# Designing a minibinder against the antiterminator Rof

The target is the transcriptional antiterminator Rof from Leptolyngbya, possibly a single domain of it: MQPYQPIRCDLYDELVLLAMRHQSCTIVYQDAAHQKIVLEAQIVDVYSQNKQEFLRLQSGTILRLDTLVQVNQLKFKDGSGDFGNF

The starting design is a 77-residue minibinder: SLSNSELLSLFREVALEVARERGLSEEDALPLMRKAMRIMAKAPSFEEAFEYLDEKQEREAIRSVFREALYRALRAQ

Predicted starting complex, target first:
Amino acid sequence: MQPYQPIRCDLYDELVLLAMRHQSCTIVYQDAAHQKIVLEAQIVDVYSQNKQEFLRLQSGTILRLDTLVQVNQLKFKDGSGDFGNF
Amino acid sequence: SLSNSELLSLFREVALEVARERGLSEEDALPLMRKAMRIMAKAPSFEEAFEYLDEKQEREAIRSVFREALYRALRAQ
């Protein structure tokens, strides 16, 4: 289990805007094994729960924001992903 | 049409205006902006309503729609 590390506030705001625009996004995130997963999806909500931040996809999939690597052209983790979330 | 950067800048500007109107601090404007944006995310796309507006008209229409979302955010507590 990895402790949550908040993302930058400007990146959070960008995700909320994407949800507001109802447009399909290219989302790259890391799973628990640090494998990069790429999917195409619409973000339908961005929210906080239990001091953690999440997004919900139209499919019902929920991602914690600190697992995100990239959304469209927005970079969440630069080339320093070798630290991972501890 | 406005870029994402221009939209966020406009949303922040409007949220600060509404915060000042209601006696809220600038620190409270960001949570208010985010709540209003979540309200709009649950509604149909706002962009279709502005398809024949020039850029100045589009900005004014967006300001008006977003102000209403901010007022709804304040009522929802």

The site on the target combines a helical face (Cys9, Tyr12, Asp13, Glu14, Val16, Leu17, Ala19, Met20 and Arg21), the loop residue His22, and a strand running from Val44 to Tyr47. The binder meets it with its first two helices and the loop that follows them.

All structures and outcomes here are computed predictions, not measurements. Every change is in the binder, and each mutant is built on and compared with the working design, the best one so far.

## 1. Met33Lys

Problem: What happens when Met33, in the binder's second helix, becomes lysine?

Solution: Predicted affinity increases greatly. Methionine only grazes the target's Asp13, whereas lysine forms a salt bridge with it, so a positive charge appears to suit this acidic spot. Binder Lys42 also pairs with target Asp45, while binder Met37 loses contact with target Leu17. This mutant becomes the working design.

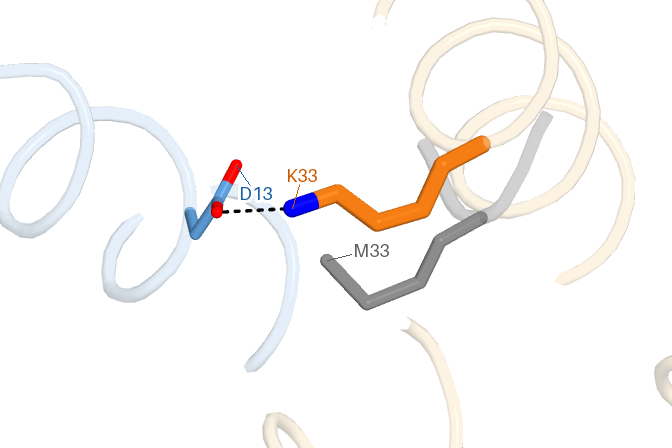
Met33Lys beside target Asp13, with the old side chain in gray, the new one in orange and target residues in blue. Throughout, dashed lines are the polar contacts of just the one model drawn; the text goes by what most predictions agree on, which may be fewer bonds.

## 2. Leu10Ile and Lys33Met

Problem: How does the binder fare with Leu10Ile in the first helix and Lys33Met in the second?

Solution: Predicted binding is much weaker. The salt bridge from position 33 to target Asp13 disappears, and neither residue at position 10 touches the target steadily. Given the previous mutant, losing the lysine is the likely cause, though Leu10Ile is not tested alone. Neither change is kept.

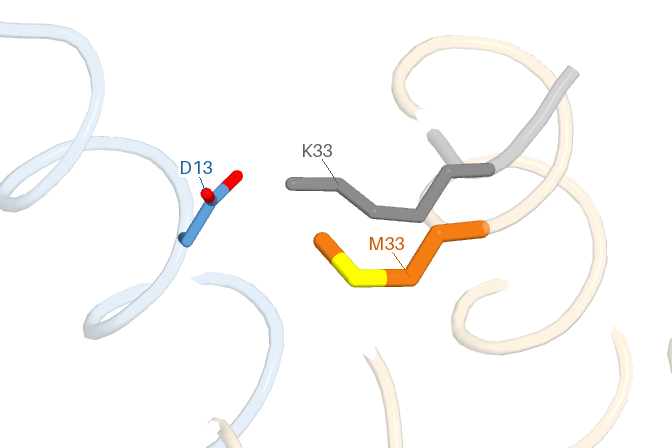
Lys33Met next to target Asp13.

## 3. Arg34Trp

Problem: What does tryptophan do in place of the second helix's Arg34?

Solution: It increases predicted affinity. Arginine lies against target Tyr12 and forms salt bridges with target Asp13 and Glu53. Tryptophan gives up those charge pairs but rests on both Cys9 and Tyr12 and hydrogen-bonds to Asp13. Its broad ring probably suits the patch by covering it while still offering a hydrogen-bond donor. The working design now carries Lys33 and Trp34.

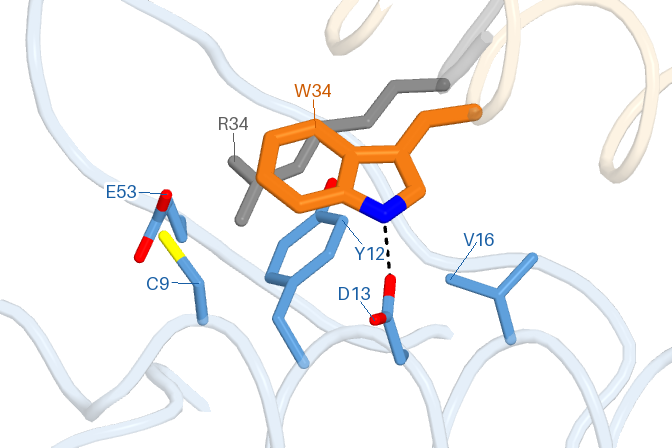
Arg34Trp among target Cys9, Tyr12, Asp13, Val16 and Glu53.

## 4. Met37Leu and Phe46Ser

Problem: What follows from combining Met37Leu in the second helix with Phe46Ser in the loop?

Solution: Predicted affinity drops sharply, and the binder can no longer be placed reliably on the target. In the working design, Met37 lies across target Val16, Leu17 and Met20, and Phe46 also touches Met20. Branched leucine and small, polar serine may cover this hydrophobic patch poorly, but their effects cannot be separated. Both are discarded.

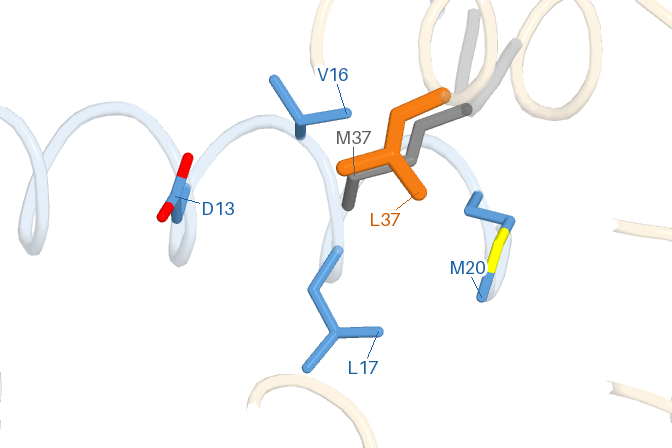
Met37Leu with target Asp13, Val16, Leu17 and Met20.

## 5. Leu7Asp and Glu47Leu

Problem: How do Leu7Asp in the first helix and Glu47Leu in the loop affect binding?

Solution: Predicted binding becomes far weaker. The salt bridge to target Arg21 moves from Glu47 to the new Asp7, and Leu47 settles against target His22. Meanwhile, binder Ala43 loses its backbone hydrogen bond to His22, and binder Phe46 leaves target Met20. The new charge pair apparently cannot make up for a disturbed loop, though either change could be responsible. The working design stays.

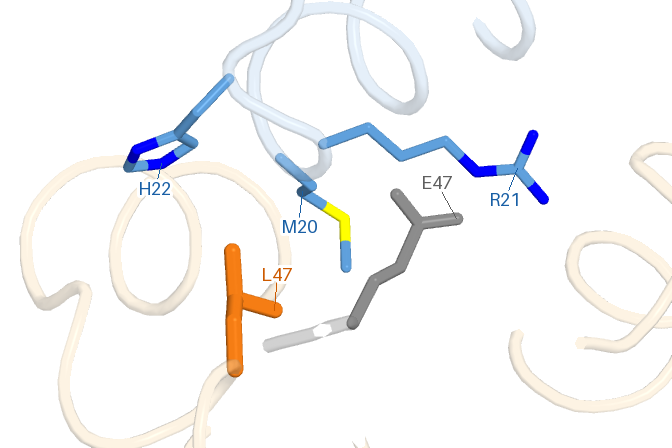
Glu47Leu near target Met20, Arg21 and His22, with the old binder laid onto the new pose.

## 6. Ser45Pro

Problem: What is the effect of proline at loop position 45, in place of serine?

Solution: Predicted affinity is essentially unchanged. Serine brushes target Met20, Arg21 and His22, and proline sits against His22, while binder Met37 slips off target Leu17. The loop seems to tolerate the rigid ring without profiting from it, and Ser45 remains.

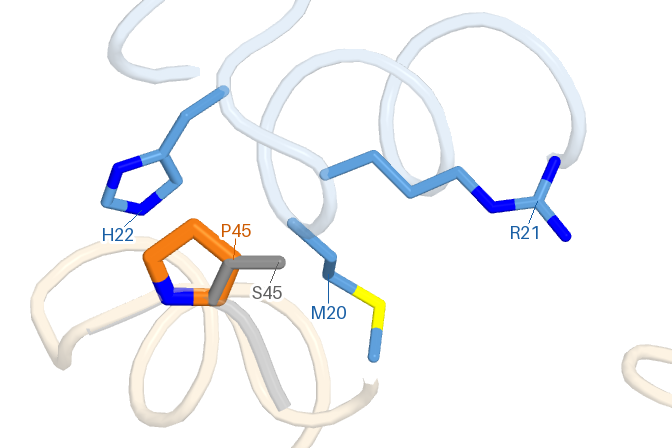
Ser45Pro beside target Met20, Arg21 and His22.

## 7. Met37Tyr

Problem: What happens if Met37, in the second helix, becomes tyrosine?

Solution: There is a large decrease in predicted affinity, and no dependable bound arrangement emerges. Flexible methionine can mold itself to target Val16, Leu17 and Met20. A stiff ring with a polar tip probably cannot, and the earlier leucine mutant is also consistent with a demanding fit here. Met37 stays.

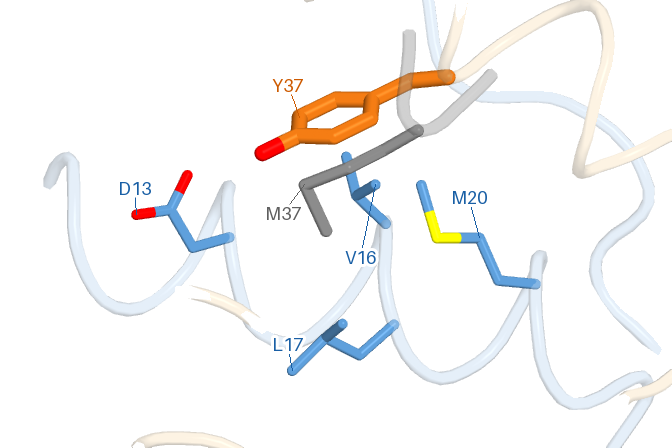
Met37Tyr facing target Asp13, Val16, Leu17 and Met20.

## 8. Trp34Val

Problem: How does valine compare with tryptophan at position 34 of the second helix?

Solution: Predicted binding is much weaker with valine. It hardly reaches target Tyr12 and Asp13, and both the packing on Cys9 and the hydrogen bond to Asp13 vanish. The side chain is likely too short for this patch, so Trp34 is retained.

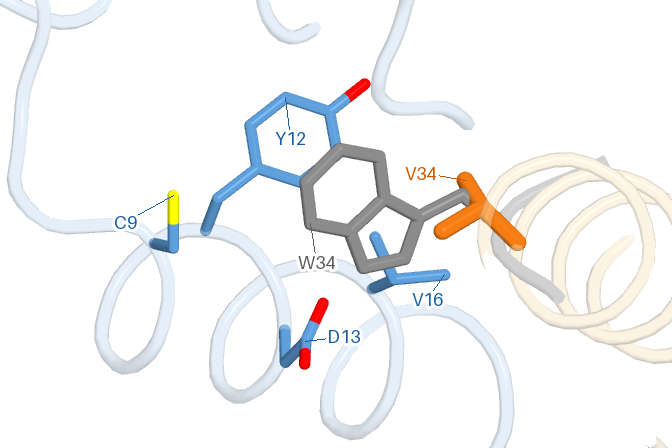
Trp34Val with target Cys9, Tyr12, Asp13 and Val16.

## 9. Asn4Pro

Problem: What does Asn4Pro do near the start of the first helix?

Solution: Predicted affinity falls steeply. Asparagine hydrogen-bonds to target Glu14 and Arg21 and leans on Leu17, while proline only skims them. An amide can both donate and accept hydrogen bonds, which plausibly suits a position between opposite charges, and proline's side chain does neither. Asn4 stays.

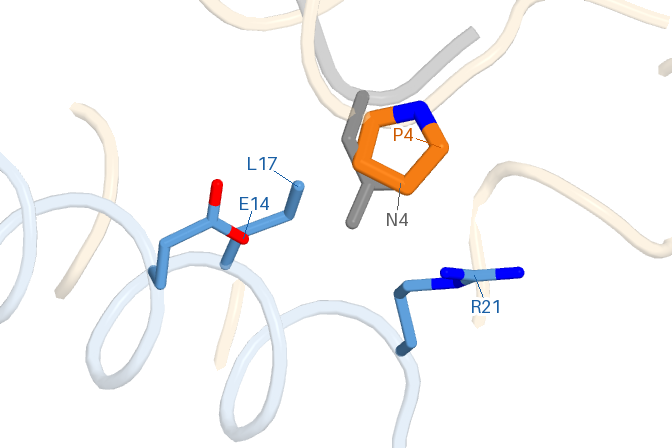
Asn4Pro near target Glu14, Leu17 and Arg21.

## 10. Arg38Phe

Problem: What is the result of exchanging Arg38, in the second helix, for phenylalanine?

Solution: Predicted binding weakens greatly, and the binder's placement becomes uncertain. Arginine engages the target's strand through a salt bridge with Asp45, a hydrogen bond to the Val46 backbone and packing on Tyr47. Phenylalanine could at best replace the packing, which suggests that the polar interactions matter. The change is dropped.

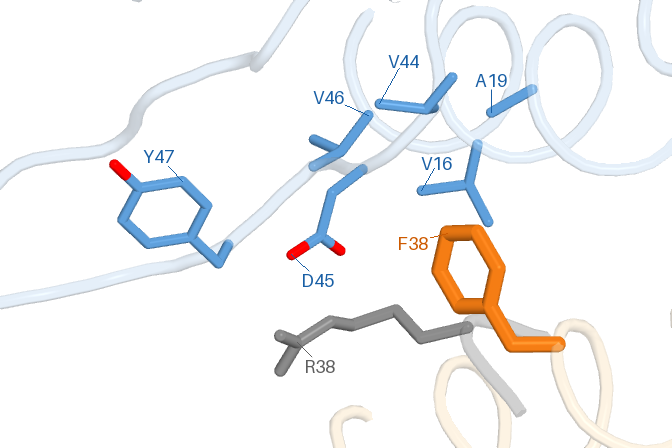
Arg38Phe near the target strand from Val44 to Tyr47, with Val16 and Ala19.

## 11. Trp34Phe

Problem: What happens with a different aromatic residue, phenylalanine, in place of Trp34?

Solution: Predicted affinity decreases greatly. Phenylalanine touches target Tyr12, Asp13 and Val16, but misses Cys9 and cannot hydrogen-bond to Asp13. Together with the valine mutant, this implies that hydrophobicity alone is insufficient, and that tryptophan's reach or its ring NH counts. Trp34 remains.

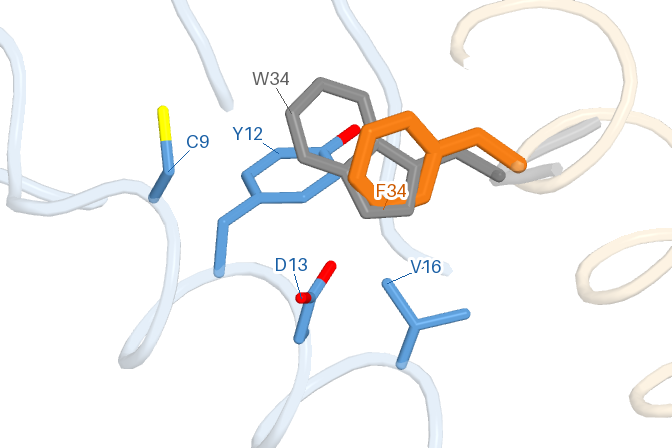
Trp34Phe among target Cys9, Tyr12, Asp13 and Val16.

## 12. Phe11Tyr and Lys33Ile

Problem: How does a mutant with Phe11Tyr in the first helix and Lys33Ile in the second behave?

Solution: Its predicted binding is far weaker, with no trustworthy model of the complex. Isoleucine cannot reproduce the salt bridge to target Asp13, and tyrosine adds a hydroxyl to the ring that lies on target Met20. Either could contribute, and neither is carried forward.

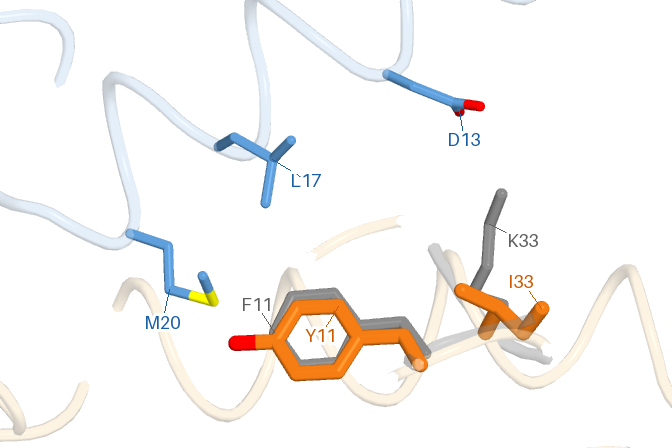
Phe11Tyr and Lys33Ile with target Asp13, Leu17 and Met20.

## 13. Leu8Ala and Ala43Ile

Problem: What comes of pairing Leu8Ala in the first helix with Ala43Ile in the loop?

Solution: A large loss of predicted affinity follows. Leu8 rests on target Asp13 and Leu17, whereas alanine scarcely reaches Leu17. Ile43 lacks the backbone hydrogen bond that Ala43 makes to target His22. New contacts, from binder Leu2 to target Arg21 and binder Phe11 to target Leu17, apparently do not compensate. The loss cannot be assigned to one change, and both are set aside.

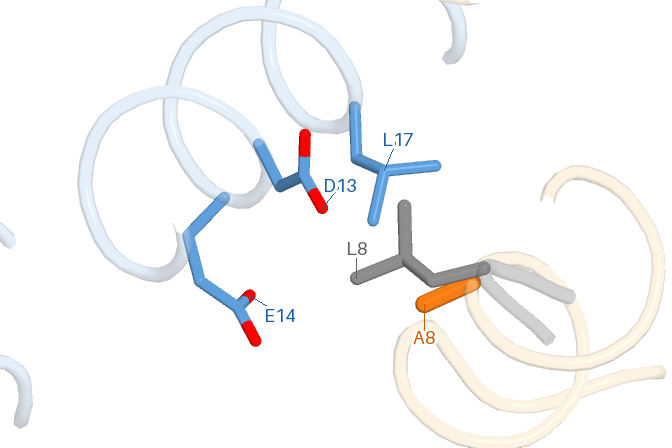
Leu8Ala beside target Asp13, Glu14 and Leu17.

## 14. Phe11Tyr

Problem: What does Phe11Tyr do on its own?

Solution: Predicted binding is weaker. Tyrosine still lies on target Met20, but binder Phe46 loses its contact there, so the hydroxyl may unsettle this nonpolar cluster. The milder loss suggests that Lys33Ile added to the damage in the earlier pair. Phe11 stays.

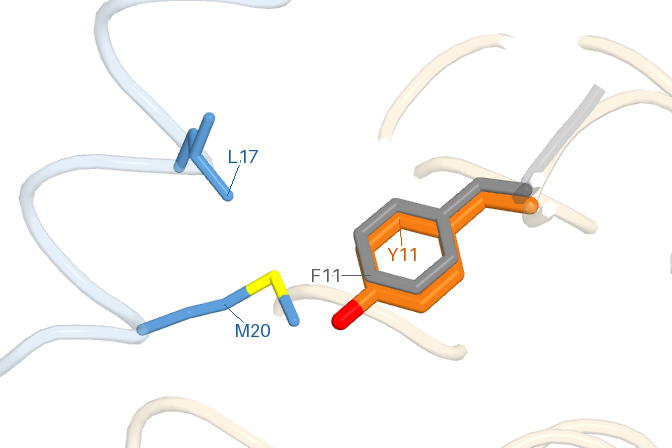
Phe11Tyr next to target Leu17 and Met20.

## 15. Leu7Phe

Problem: How does the first helix respond when Leu7 becomes phenylalanine?

Solution: Predicted affinity decreases sharply. The ring packs against target Leu17 and Arg21, which leucine only grazes. However, binder Asn4 loses its hydrogen bond to target Glu14, and binder Ala41 loses its hold on target Ala19 and His22. The extra bulk may shift the binder, gaining local contact at the expense of the wider fit. Leu7 is retained.

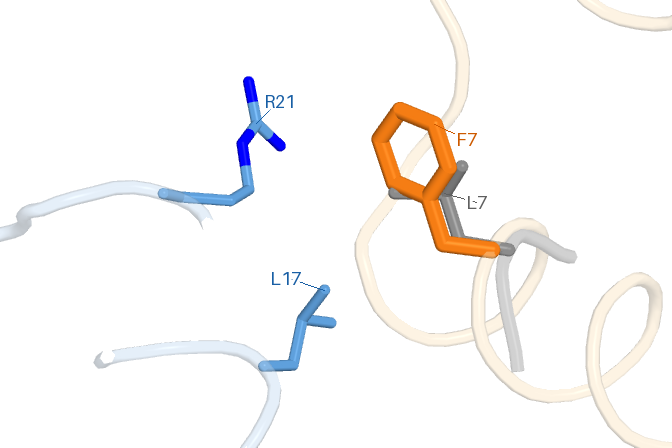
Leu7Phe with target Leu17 and Arg21.

## 16. Phe46Val

Problem: What happens when the loop's Phe46 becomes valine?

Solution: Predicted affinity decreases. Phenylalanine touches target Met20, while valine makes no lasting contact with the target. Binder Lys42 gains a salt bridge to target Asp45, but this seems not to offset the lost packing or a possible effect on loop shape. The change is not kept.

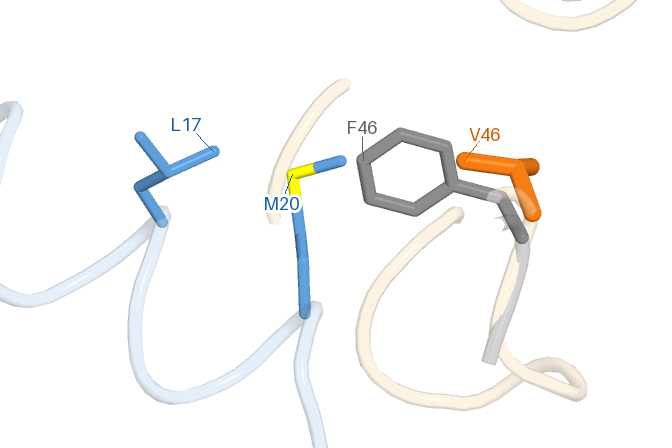
Phe46Val near target Leu17 and Met20.

## 17. Ala41Val and Phe46Pro

Problem: What is the effect of Ala41Val, late in the second helix, together with Phe46Pro in the loop?

Solution: Predicted binding is stronger. Val41 keeps alanine's packing on target Ala19 and Met20 and its backbone hydrogen bond to His22. Pro46 only brushes Met20, and binder Arg38 loses its bond to the target's Val46 backbone, so the contacts do not explain the gain. Valine may fill space better, or proline may steady the loop, but neither is tested alone. Both enter the working design.

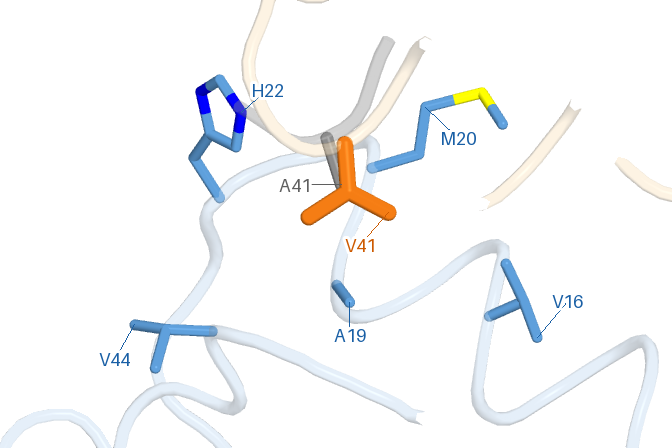
Ala41Val among target Val16, Ala19, Met20, His22 and Val44.

## 18. Ser5Ala

Problem: What does replacing Ser5 with alanine do in the first helix?

Solution: Predicted binding is much weaker. Neither residue has a steady contact with the target, so the interface offers no explanation. An effect on the start of the helix is possible but unproven. Ser5 stays.

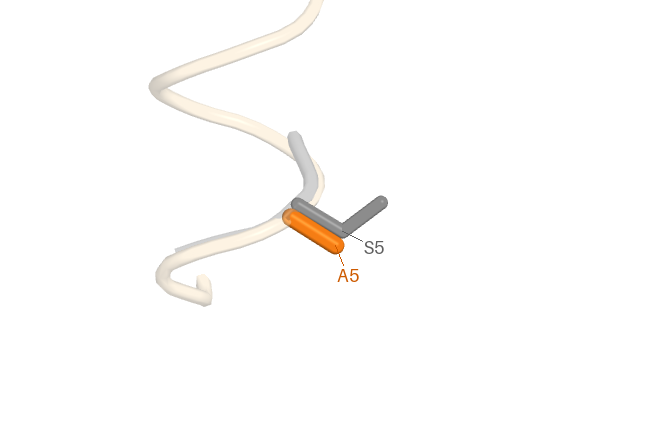
Ser5Ala, with no target residue close enough to be drawn.

## 19. Trp34Arg and Lys42Phe

Problem: How do Trp34Arg and Lys42Phe, both in the second helix, affect the design?

Solution: They decrease predicted affinity. Arg34 keeps contact with target Tyr12 and pairs with Glu53, but lacks tryptophan's contacts with Cys9 and Asp13. Phe42 lies against target Asp45, where Lys42 has no steady contact in the working design. The result agrees with the earlier preference for tryptophan, although a nonpolar ring beside an acid may also cost something. Neither change is kept.

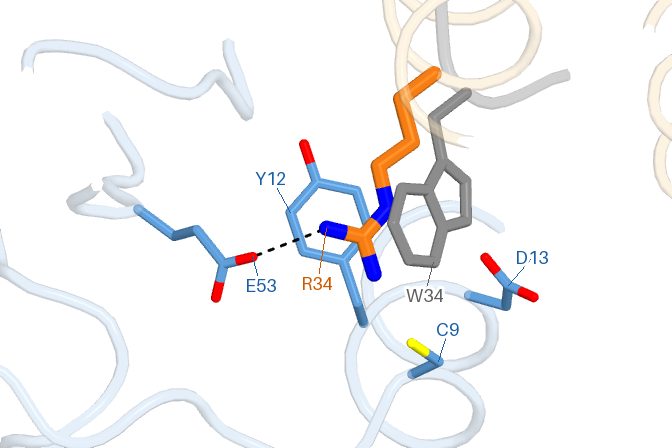
Trp34Arg with target Cys9, Tyr12, Asp13 and Glu53.

## The final design

The best design overall is mutant 17, which carries Met33Lys, Arg34Trp, Ala41Val and Phe46Pro. Its predicted binding is far stronger than that of the starting design, and its interface is modelled with confidence.

Its sequence is: SLSNSELLSLFREVALEVARERGLSEEDALPLKWKAMRIMVKAPSPEEAFEYLDEKQEREAIRSVFREALYRALRAQ

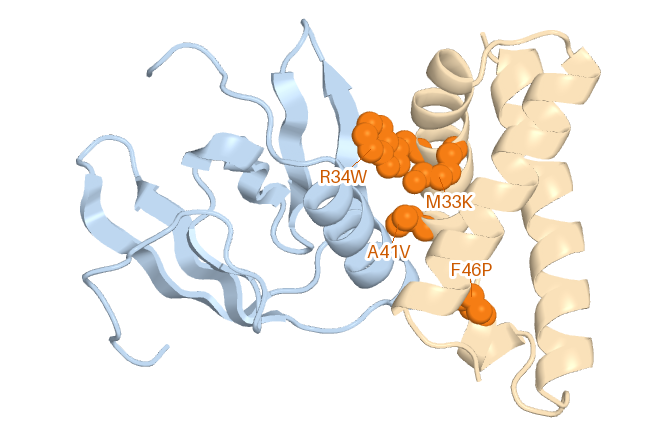
The whole final complex, with the target in pale blue, the binder in pale orange and the side chains that differ from the start as orange spheres.

## What this target wants from a binder

The predictions favor nonpolar cover for the target's Val16, Leu17, Ala19 and Met20, supplied by binder Leu8, Phe11, Met37, Met40 and Val41. Flexible methionine is preferred at 37 and phenylalanine at 11, while Val41 is supported only in combination with Pro46.

Around that patch, they favor matched polar partners. Binder Lys33 provides a positive charge for target Asp13, and Trp34 adds a hydrogen bond to it while covering target Cys9 and Tyr12. Binder Arg38 engages target Asp45 and Tyr47. The amide of binder Asn4 links target Glu14 and Arg21, binder Glu47 pairs with Arg21, and the binder backbone at 41 and 43 holds target His22.

The predictions argue against nonpolar replacements at binder positions 4, 33 and 38, smaller hydrophobic residues at 34, tyrosine at 11 or 37, and a bulky ring at 7. They also favor keeping Ser5, even though it has no steady contact with the target.